# Editing a nanobody against a bacterial DUF1330 protein

How does a binder cover a surface that is oily in one place and charged right beside it? This site on a bacterial DUF1330 domain-containing protein combines a helical face, where a glutamate sits among nonpolar side chains, with strands bearing arginines. The binder is a nanobody, with binding loops CDR1, CDR2 and CDR3. All structures and binding outcomes here come from computer prediction, not from measurement.

Target sequence: MAAYMILDIEVTDPVGFERYTQLAPHALTAYGGSCVARGGRTETLEGDWVPNRLVILECPDVARAKQWLESPEYREARGLRRQSATTNIVVIDGVA

Starting nanobody: EVQLVESGGGLVQAGGSLRLSCVASGITIDFEFAAWYRQPPGNERDWVATIFGDSTYYADSVKGRFTVSRDNAKNTLYLQMNSLEPEDTATYYCWDDYILIWGQGTLVTVSS

Computed backbone of the complex, before any changes:
Amino acid sequence: MAAYMILDIEVTDPVGFERYTQLAPHALTAYGGSCVARGGRTETLEGDWVPNRLVILECPDVARAKQWLESPEYREARGLRRQSATTNIVVIDGVA
Amino acid sequence: EVQLVESGGGLVQAGGSLRLSCVASGITIDFEFAAWYRQPPGNERDWVATIFGDSTYYADSVKGRFTVSRDNAKNTLYLQMNSLEPEDTATYYCWDDYILIWGQGTLVTVSS
């Protein structure tokens, strides 16, 4: 049913990134998404992966997540994020 | 209810100092990525200072006079404002990346 996006964000320009955080929530809500975890401290329990700024978003499904990412509503925020950070984004279906 | 609460504002003469505080209520945060903004009367909100990890950043107009810092034991963000000028008169707001909401602000008035 639900889908989850995981974003690993390496902030390269913190002052510029502040503007992104102020714009991004509007577009996500418009596509039925919500934030499950954002910017909190991570702790590596096993392995050697040390994520940067980790964000977990929930969307109704994978198609809605992809629509949000490419949406006109997110376009300005996406531009600000790409100018101020390096990001890896994945999406996965949740279990039923 | 989660909110940011600014305090420490007041009336001060030019050349004076004030220390502003910001706390989060309803949640414990560490202000790892946080900032101060200010809104002069009749104007838009302007960026003042940012703390990001061990790094600090300042607007040109306050550099050398203002210092942003945090105390993790008290879950408090601070803005030390020295050598205040009448142009520093504004309502000051804190911002935090984890919360992403604005508080009520604290008014600073600098008289000449």

Numbering runs sequentially along each chain, without an antibody scheme. Edited residues always belong to the binder. Each candidate is made from, and compared with, the working design: the best so far, initially the starting nanobody.

## Phenylalanine in place of Trp95

Q: Trp95 in CDR3 rests against the target's helical Glu18 and Thr21. What does a smaller ring do?

A: The candidate comes out behind in the prediction and is set aside. It has no reliable docked position, so the cause is uncertain; phenylalanine may fill this space less well in the starting loop.

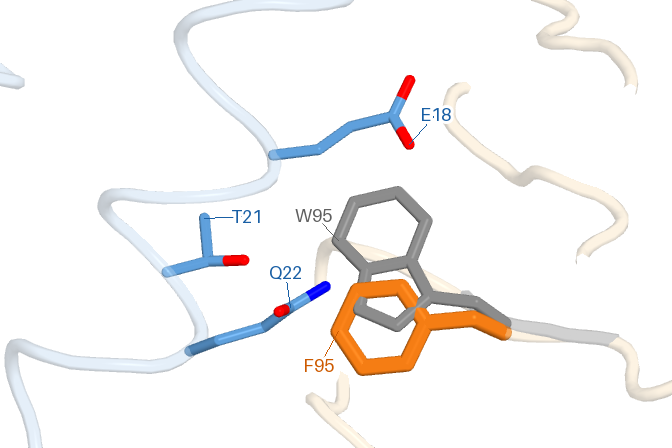
Phenylalanine in place of Trp95, overlaid on the earlier pose near Glu18, Thr21 and Gln22, with the old side chain gray, the new one orange and target residues blue. These views use one predicted model apiece and draw its polar contacts as dashes; the text goes by what most predictions agree on, which may be fewer bonds.

## Methionine in place of Phe52, glutamine in place of Tyr57 and Trp95

Q: In CDR2, Phe52 touches the target's Val11 and Pro14, and Tyr57 its Pro14 and Val15. Trp95 meets target Glu18 and Thr21. How do flexible chains compare with these rings?

A: Binding is far less likely, by the model, and no dependable pose emerges. Losing broad nonpolar surfaces is a plausible cause, though no single edit can be blamed.

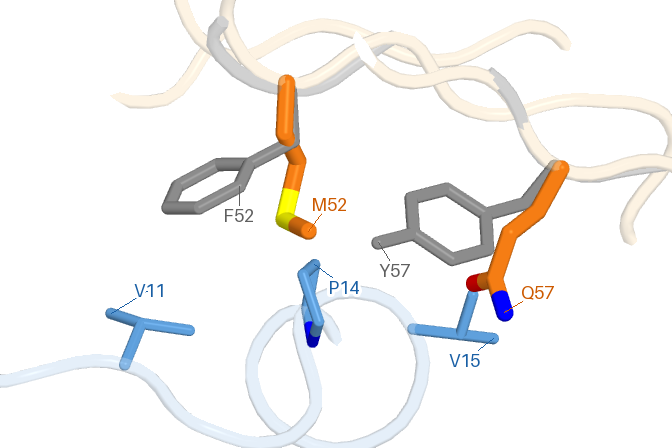
Methionine in place of Phe52 and glutamine in place of Tyr57, overlaid on the earlier pose beside target Val11, Pro14 and Val15.

## Tyrosine in place of Phe52 and Ile99, threonine in place of Ser55

Q: Phe52 lies on the target's Val11 and Pro14, Ser55 in CDR2 has no lasting contact, and Ile99 in CDR3 grazes target Arg38. What follows from these edits?

A: The prediction is about level, and the working design stays. Each new residue behaves like its predecessor, probably because position 52 keeps its ring and the others are peripheral.

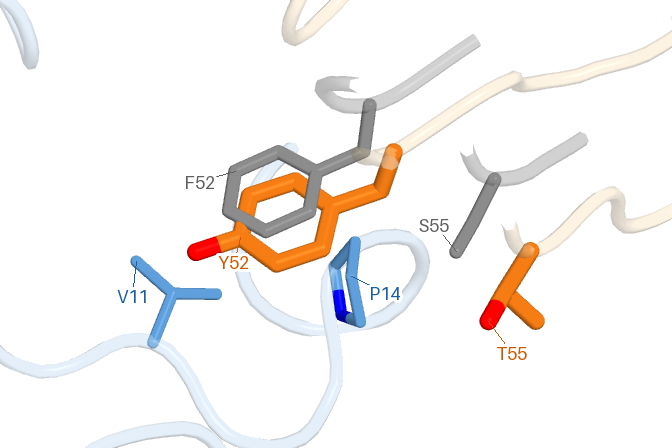
Tyrosine in place of Phe52 and threonine in place of Ser55, with target Val11 and Pro14.

## Phenylalanine in place of Trp95, asparagine in place of Tyr98, glutamate in place of Ile99

Q: Trp95 contacts target Glu18 and Thr21, Tyr98 forms a backbone hydrogen bond with target Arg38, and Ile99 brushes that arginine. How does this revised CDR3 fare?

A: It comes out ahead in the prediction and becomes the working design. Phe95 lies against target Gln22, Asn98 keeps the backbone bond and adds a hydrogen bond to target Arg53, and Glu99 only skims Arg38. The binder's Asp97 loses its salt bridge to Arg53 and presses against the target's like-charged Glu18. Since Phe95 alone was unfavorable, the gain presumably involves Asn98, Glu99 or the combination.

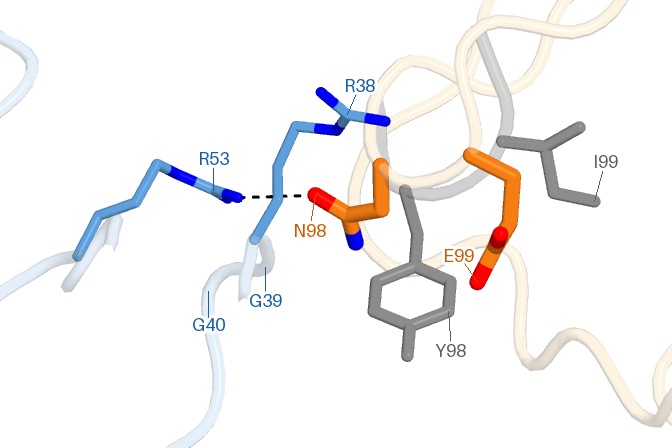
Asparagine in place of Tyr98 and glutamate in place of Ile99, with target Arg38, Gly39, Gly40 and Arg53.

## Leucine in place of Phe33

Q: Phe33 in CDR1 spans the target's Pro14, Phe17 and Glu18. What happens with a smaller nonpolar side chain?

A: The edit is expected to hurt and is not kept. Leu33 reaches only Phe17, and the lost coverage may be costly in this setting.

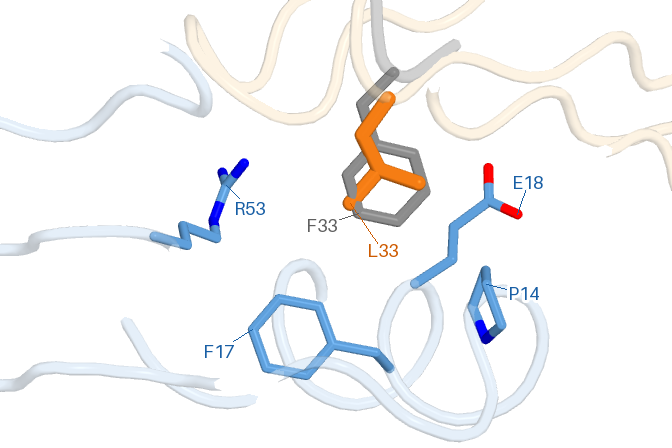
Leucine in place of Phe33, with target Pro14, Phe17, Glu18 and Arg53.

## Arginine in place of Asp30, tryptophan in place of Phe95, tyrosine in place of Asn98

Q: Asp30 in CDR1 has no regular partner, Phe95 touches target Gln22, and Asn98 bonds to target Arg38 and Arg53. What comes of adding a positive charge and restoring the original aromatics?

A: This candidate falls behind in the prediction. Arg30 lies against the target's like-charged Arg41, and Tyr98 gives up the hydrogen bonds of Asn98. Either could outweigh Trp95 touching target Glu18 and Gln22 and the return of binder Asp97's salt bridge.

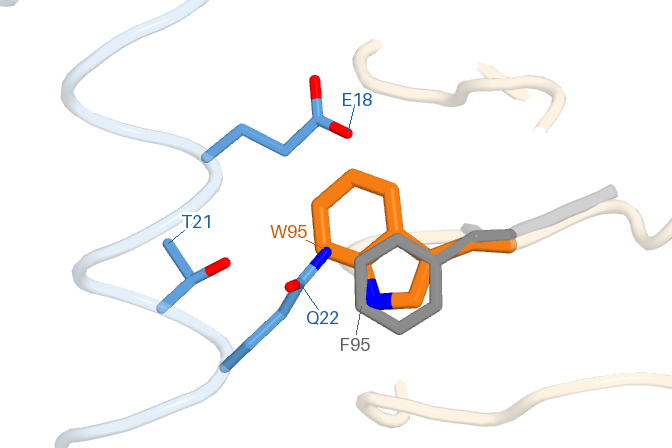
Tryptophan in place of Phe95, with target Glu18, Thr21 and Gln22.

## Serine in place of Asp97

Q: Asp97 in CDR3 hydrogen-bonds to target Thr21 and sits against target Glu18. What does a small, neutral hydroxyl group change?

A: The candidate is more likely to bind, by the model, and takes over as the working design. Ser97 nestles against Thr21 and keeps the hydrogen bond, probably while relieving repulsion between carboxylates. Glu18 gains contact with the binder's Ala35 but loses its hydrogen bond to binder Thr50.

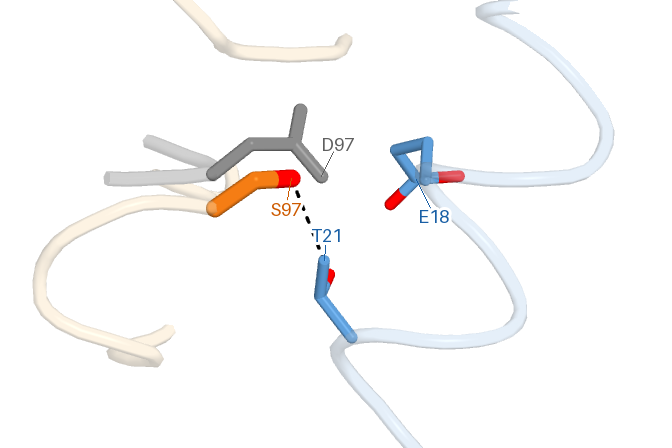
Serine in place of Asp97, with target Glu18 and Thr21.

## Serine in place of Phe52, leucine in place of Tyr57, aspartate in place of Phe95

Q: Phe52 and Tyr57 cover the target's Val11, Pro14 and Val15, while Phe95 now meets its Glu18 and Gln22. How do smaller residues fare?

A: They are expected to hurt greatly, and the binder finds no convincing placement. Reduced nonpolar cover and a new acid near Glu18 are both plausible, inseparable causes.

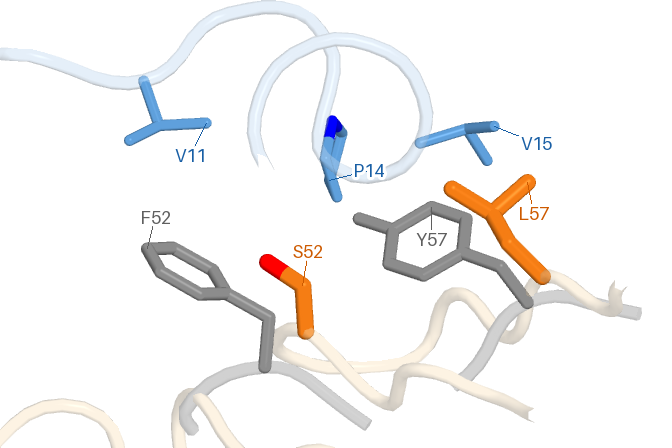
Leucine in place of Tyr57 and serine in place of Phe52, with target Val11, Pro14 and Val15.

## Glutamate in place of Phe33

Q: Phe33 now touches the target's Phe17, Glu18 and Arg53. What does an acid do among them?

A: The prediction puts it far behind. Glu33 forms a salt bridge with Arg53 but leaves Phe17, and the binder's Ala35 and Ser97 lose packing on the helix. The ion pair apparently cannot repay those losses.

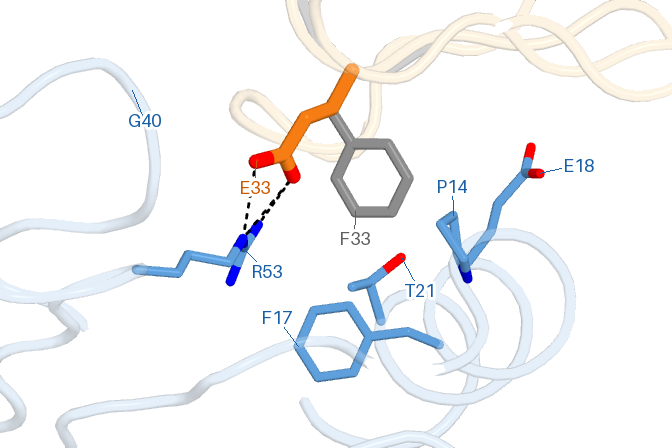
Glutamate in place of Phe33, with target Pro14, Phe17, Glu18, Thr21, Gly40 and Arg53.

## Glutamine in place of Leu100

Q: Leu100 in CDR3 fits against the target's Thr21, Pro25 and Arg38. How does a polar chain of similar size compare?

A: Binding becomes much less likely, by the model, with no trustworthy pose. This spot between helix and strand probably prefers a nonpolar filler, since even arginine offers a hydrocarbon stem to lean on.

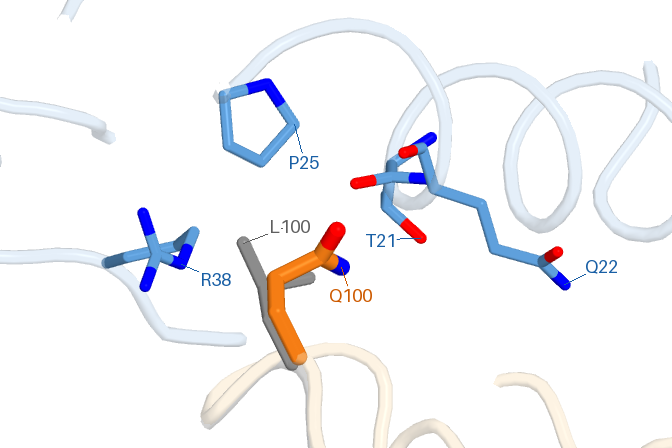
Glutamine in place of Leu100, overlaid on the earlier pose beside target Thr21, Gln22, Pro25 and Arg38.

## Lysine in place of Thr50

Q: Thr50 in CDR2 only brushes the target's Pro14 and Glu18. What about a positive charge near that glutamate?

A: The edit is expected to hurt badly, and the docking is uncertain. Lysine may be too long for the space, or too costly to bury.

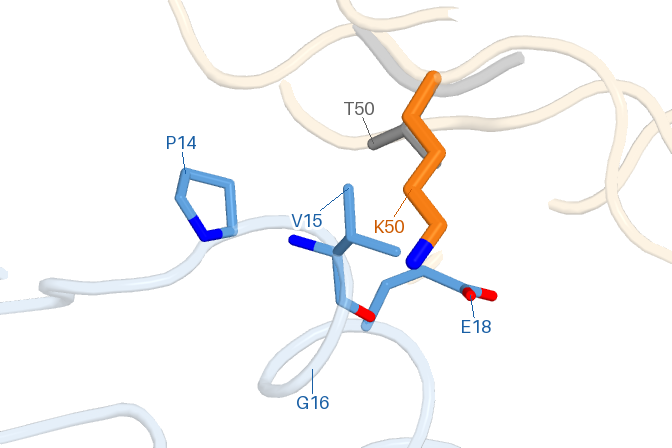
Lysine in place of Thr50, overlaid on the earlier pose beside target Pro14, Val15, Gly16 and Glu18.

## Serine in place of Asn98

Q: Asn98 hydrogen-bonds to target Arg53 and, through the backbone, to target Arg38. What does a shorter polar residue do?

A: It lands far behind in the prediction. Ser98 keeps the backbone bond but misses Arg53, and binder Ser97 loses its packing on target Thr21. Asparagine's amide likely provides the right reach and steadies the loop.

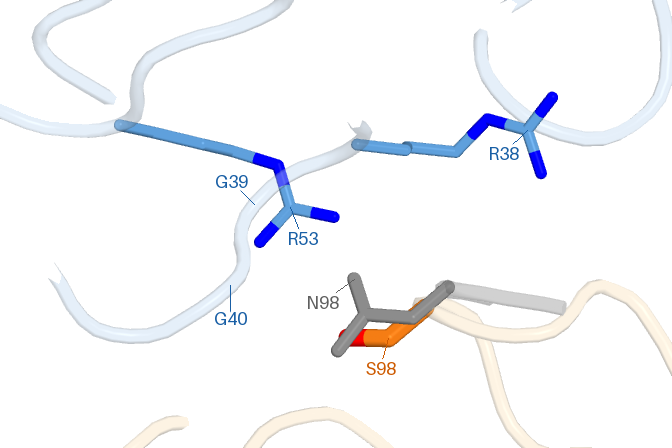
Serine in place of Asn98, with target Arg38, Gly39, Gly40 and Arg53.

## Arginine in place of Glu32

Q: Glu32 in CDR1 makes no consistent contact with the target. What does reversing its charge do?

A: By the model, the candidate is far less likely to bind and has no settled pose. Direct contacts do not explain this, though repulsion from nearby target arginines could.

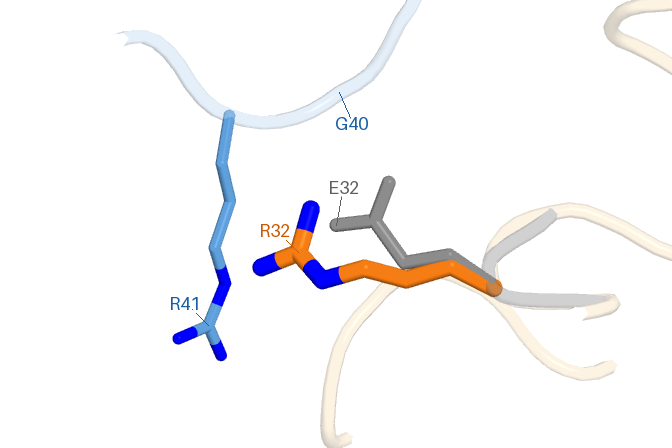
Arginine in place of Glu32, overlaid on the earlier pose beside target Gly40 and Arg41.

## Tryptophan in place of Phe52, leucine in place of Asn98, lysine in place of Leu100

Q: Phe52 covers target Val11 and Pro14, Asn98 bonds to target Arg38 and Arg53, and Leu100 meets target Thr21, Pro25 and Arg38. How does this combination fare?

A: It trails far behind in the prediction, without a credible pose. Leucine's side chain cannot hydrogen-bond to Arg53, lysine brings positive charge toward Arg38, and tryptophan may crowd its patch. Their separate effects are unknown.

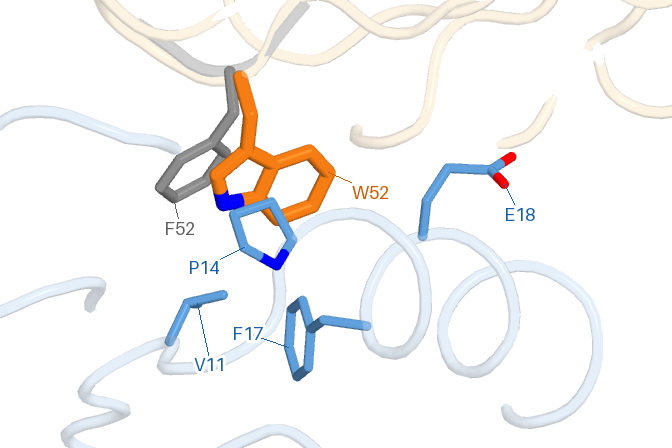
Tryptophan in place of Phe52, overlaid on the earlier pose beside target Val11, Pro14, Phe17 and Glu18.

## Leucine in place of Phe33, alongside Ser97

Q: Phe33 contacts target Phe17, Glu18 and Arg53. What does leucine do now that the binder carries Ser97?

A: This time the edit is expected to help, and the candidate becomes the working design. Leu33 again touches only Phe17, so its contacts do not explain the reversal. Only position 97 differs from the earlier attempt, suggesting that the preferred size at 33 depends on how CDR3 sits.

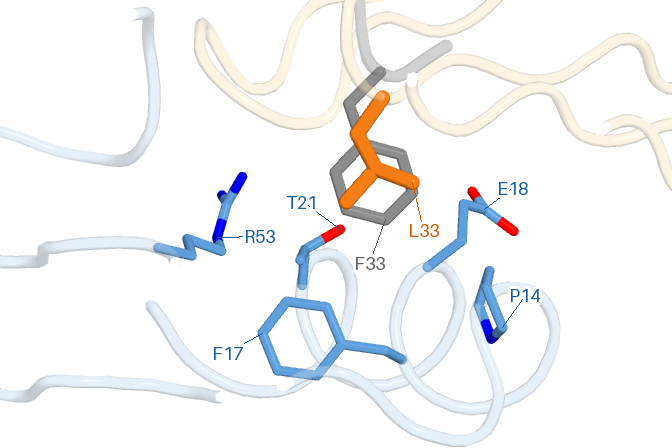
Leucine in place of Phe33, with target Pro14, Phe17, Glu18, Thr21 and Arg53.

## Phenylalanine in place of Leu33, tryptophan in place of Phe95, arginine in place of Ser97

Q: Leu33 touches target Phe17, Phe95 meets target Glu18 and Gln22, and Ser97 bonds to target Thr21. What happens when all three grow?

A: The candidate comes out far behind in the prediction and cannot be placed reliably. Crowding against the helix, or Arg97 approaching target Arg53, may be responsible.

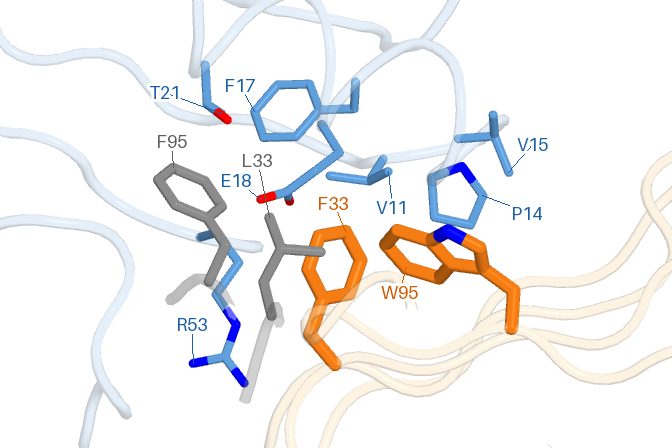
Phenylalanine in place of Leu33 and tryptophan in place of Phe95, with target Val11, Pro14, Val15, Phe17, Glu18, Thr21 and Arg53.

## The resulting design

The best design carries Leu33, Phe95, Ser97, Asn98 and Glu99. It comes out far ahead of the starting nanobody in the prediction, with a confidently modelled interface.

Final nanobody: EVQLVESGGGLVQAGGSLRLSCVASGITIDFELAAWYRQPPGNERDWVATIFGDSTYYADSVKGRFTVSRDNAKNTLYLQMNSLEPEDTATYYCFDSNELIWGQGTLVTVSS

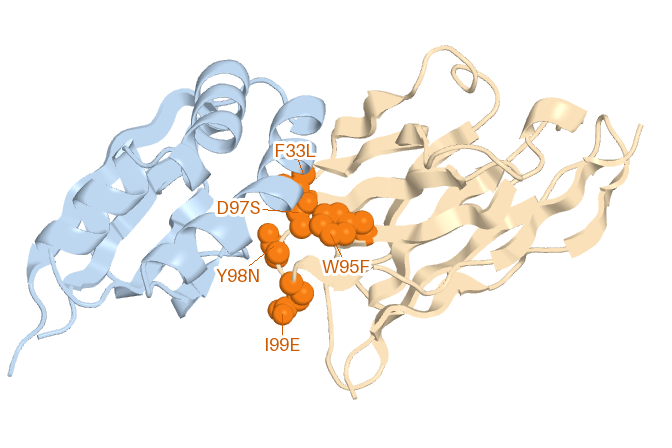
The final complex, with the target pale blue, the binder pale orange and side chains that differ from the start as orange spheres.

## What this target wants from a binder

The predictions favor nonpolar cover for the target's Val11, Pro14 and Val15, supplied by the binder's Phe52, Tyr57 and framework Trp47. Binder position 33 should be nonpolar against target Phe17, as should position 100 against target Thr21, Pro25 and Arg38. Binder Phe95 rests on target Glu18 and Gln22, which both hydrogen-bond to the binder's framework Tyr37.

Polar contacts are favored where reach and charge fit: a small, neutral Ser97 for target Thr21, and Asn98 for target Arg53 and Arg38. The binder's Glu32 also forms a salt bridge with Arg53 in the final model.

The predictions discourage an acid beside target Glu18, added positive charge near the target's arginines, lysine at binder position 50, and trading nonpolar packing for a salt bridge. The preferred size at binder position 33 depends on its surroundings, so an edit rejected in one design can merit retesting in another.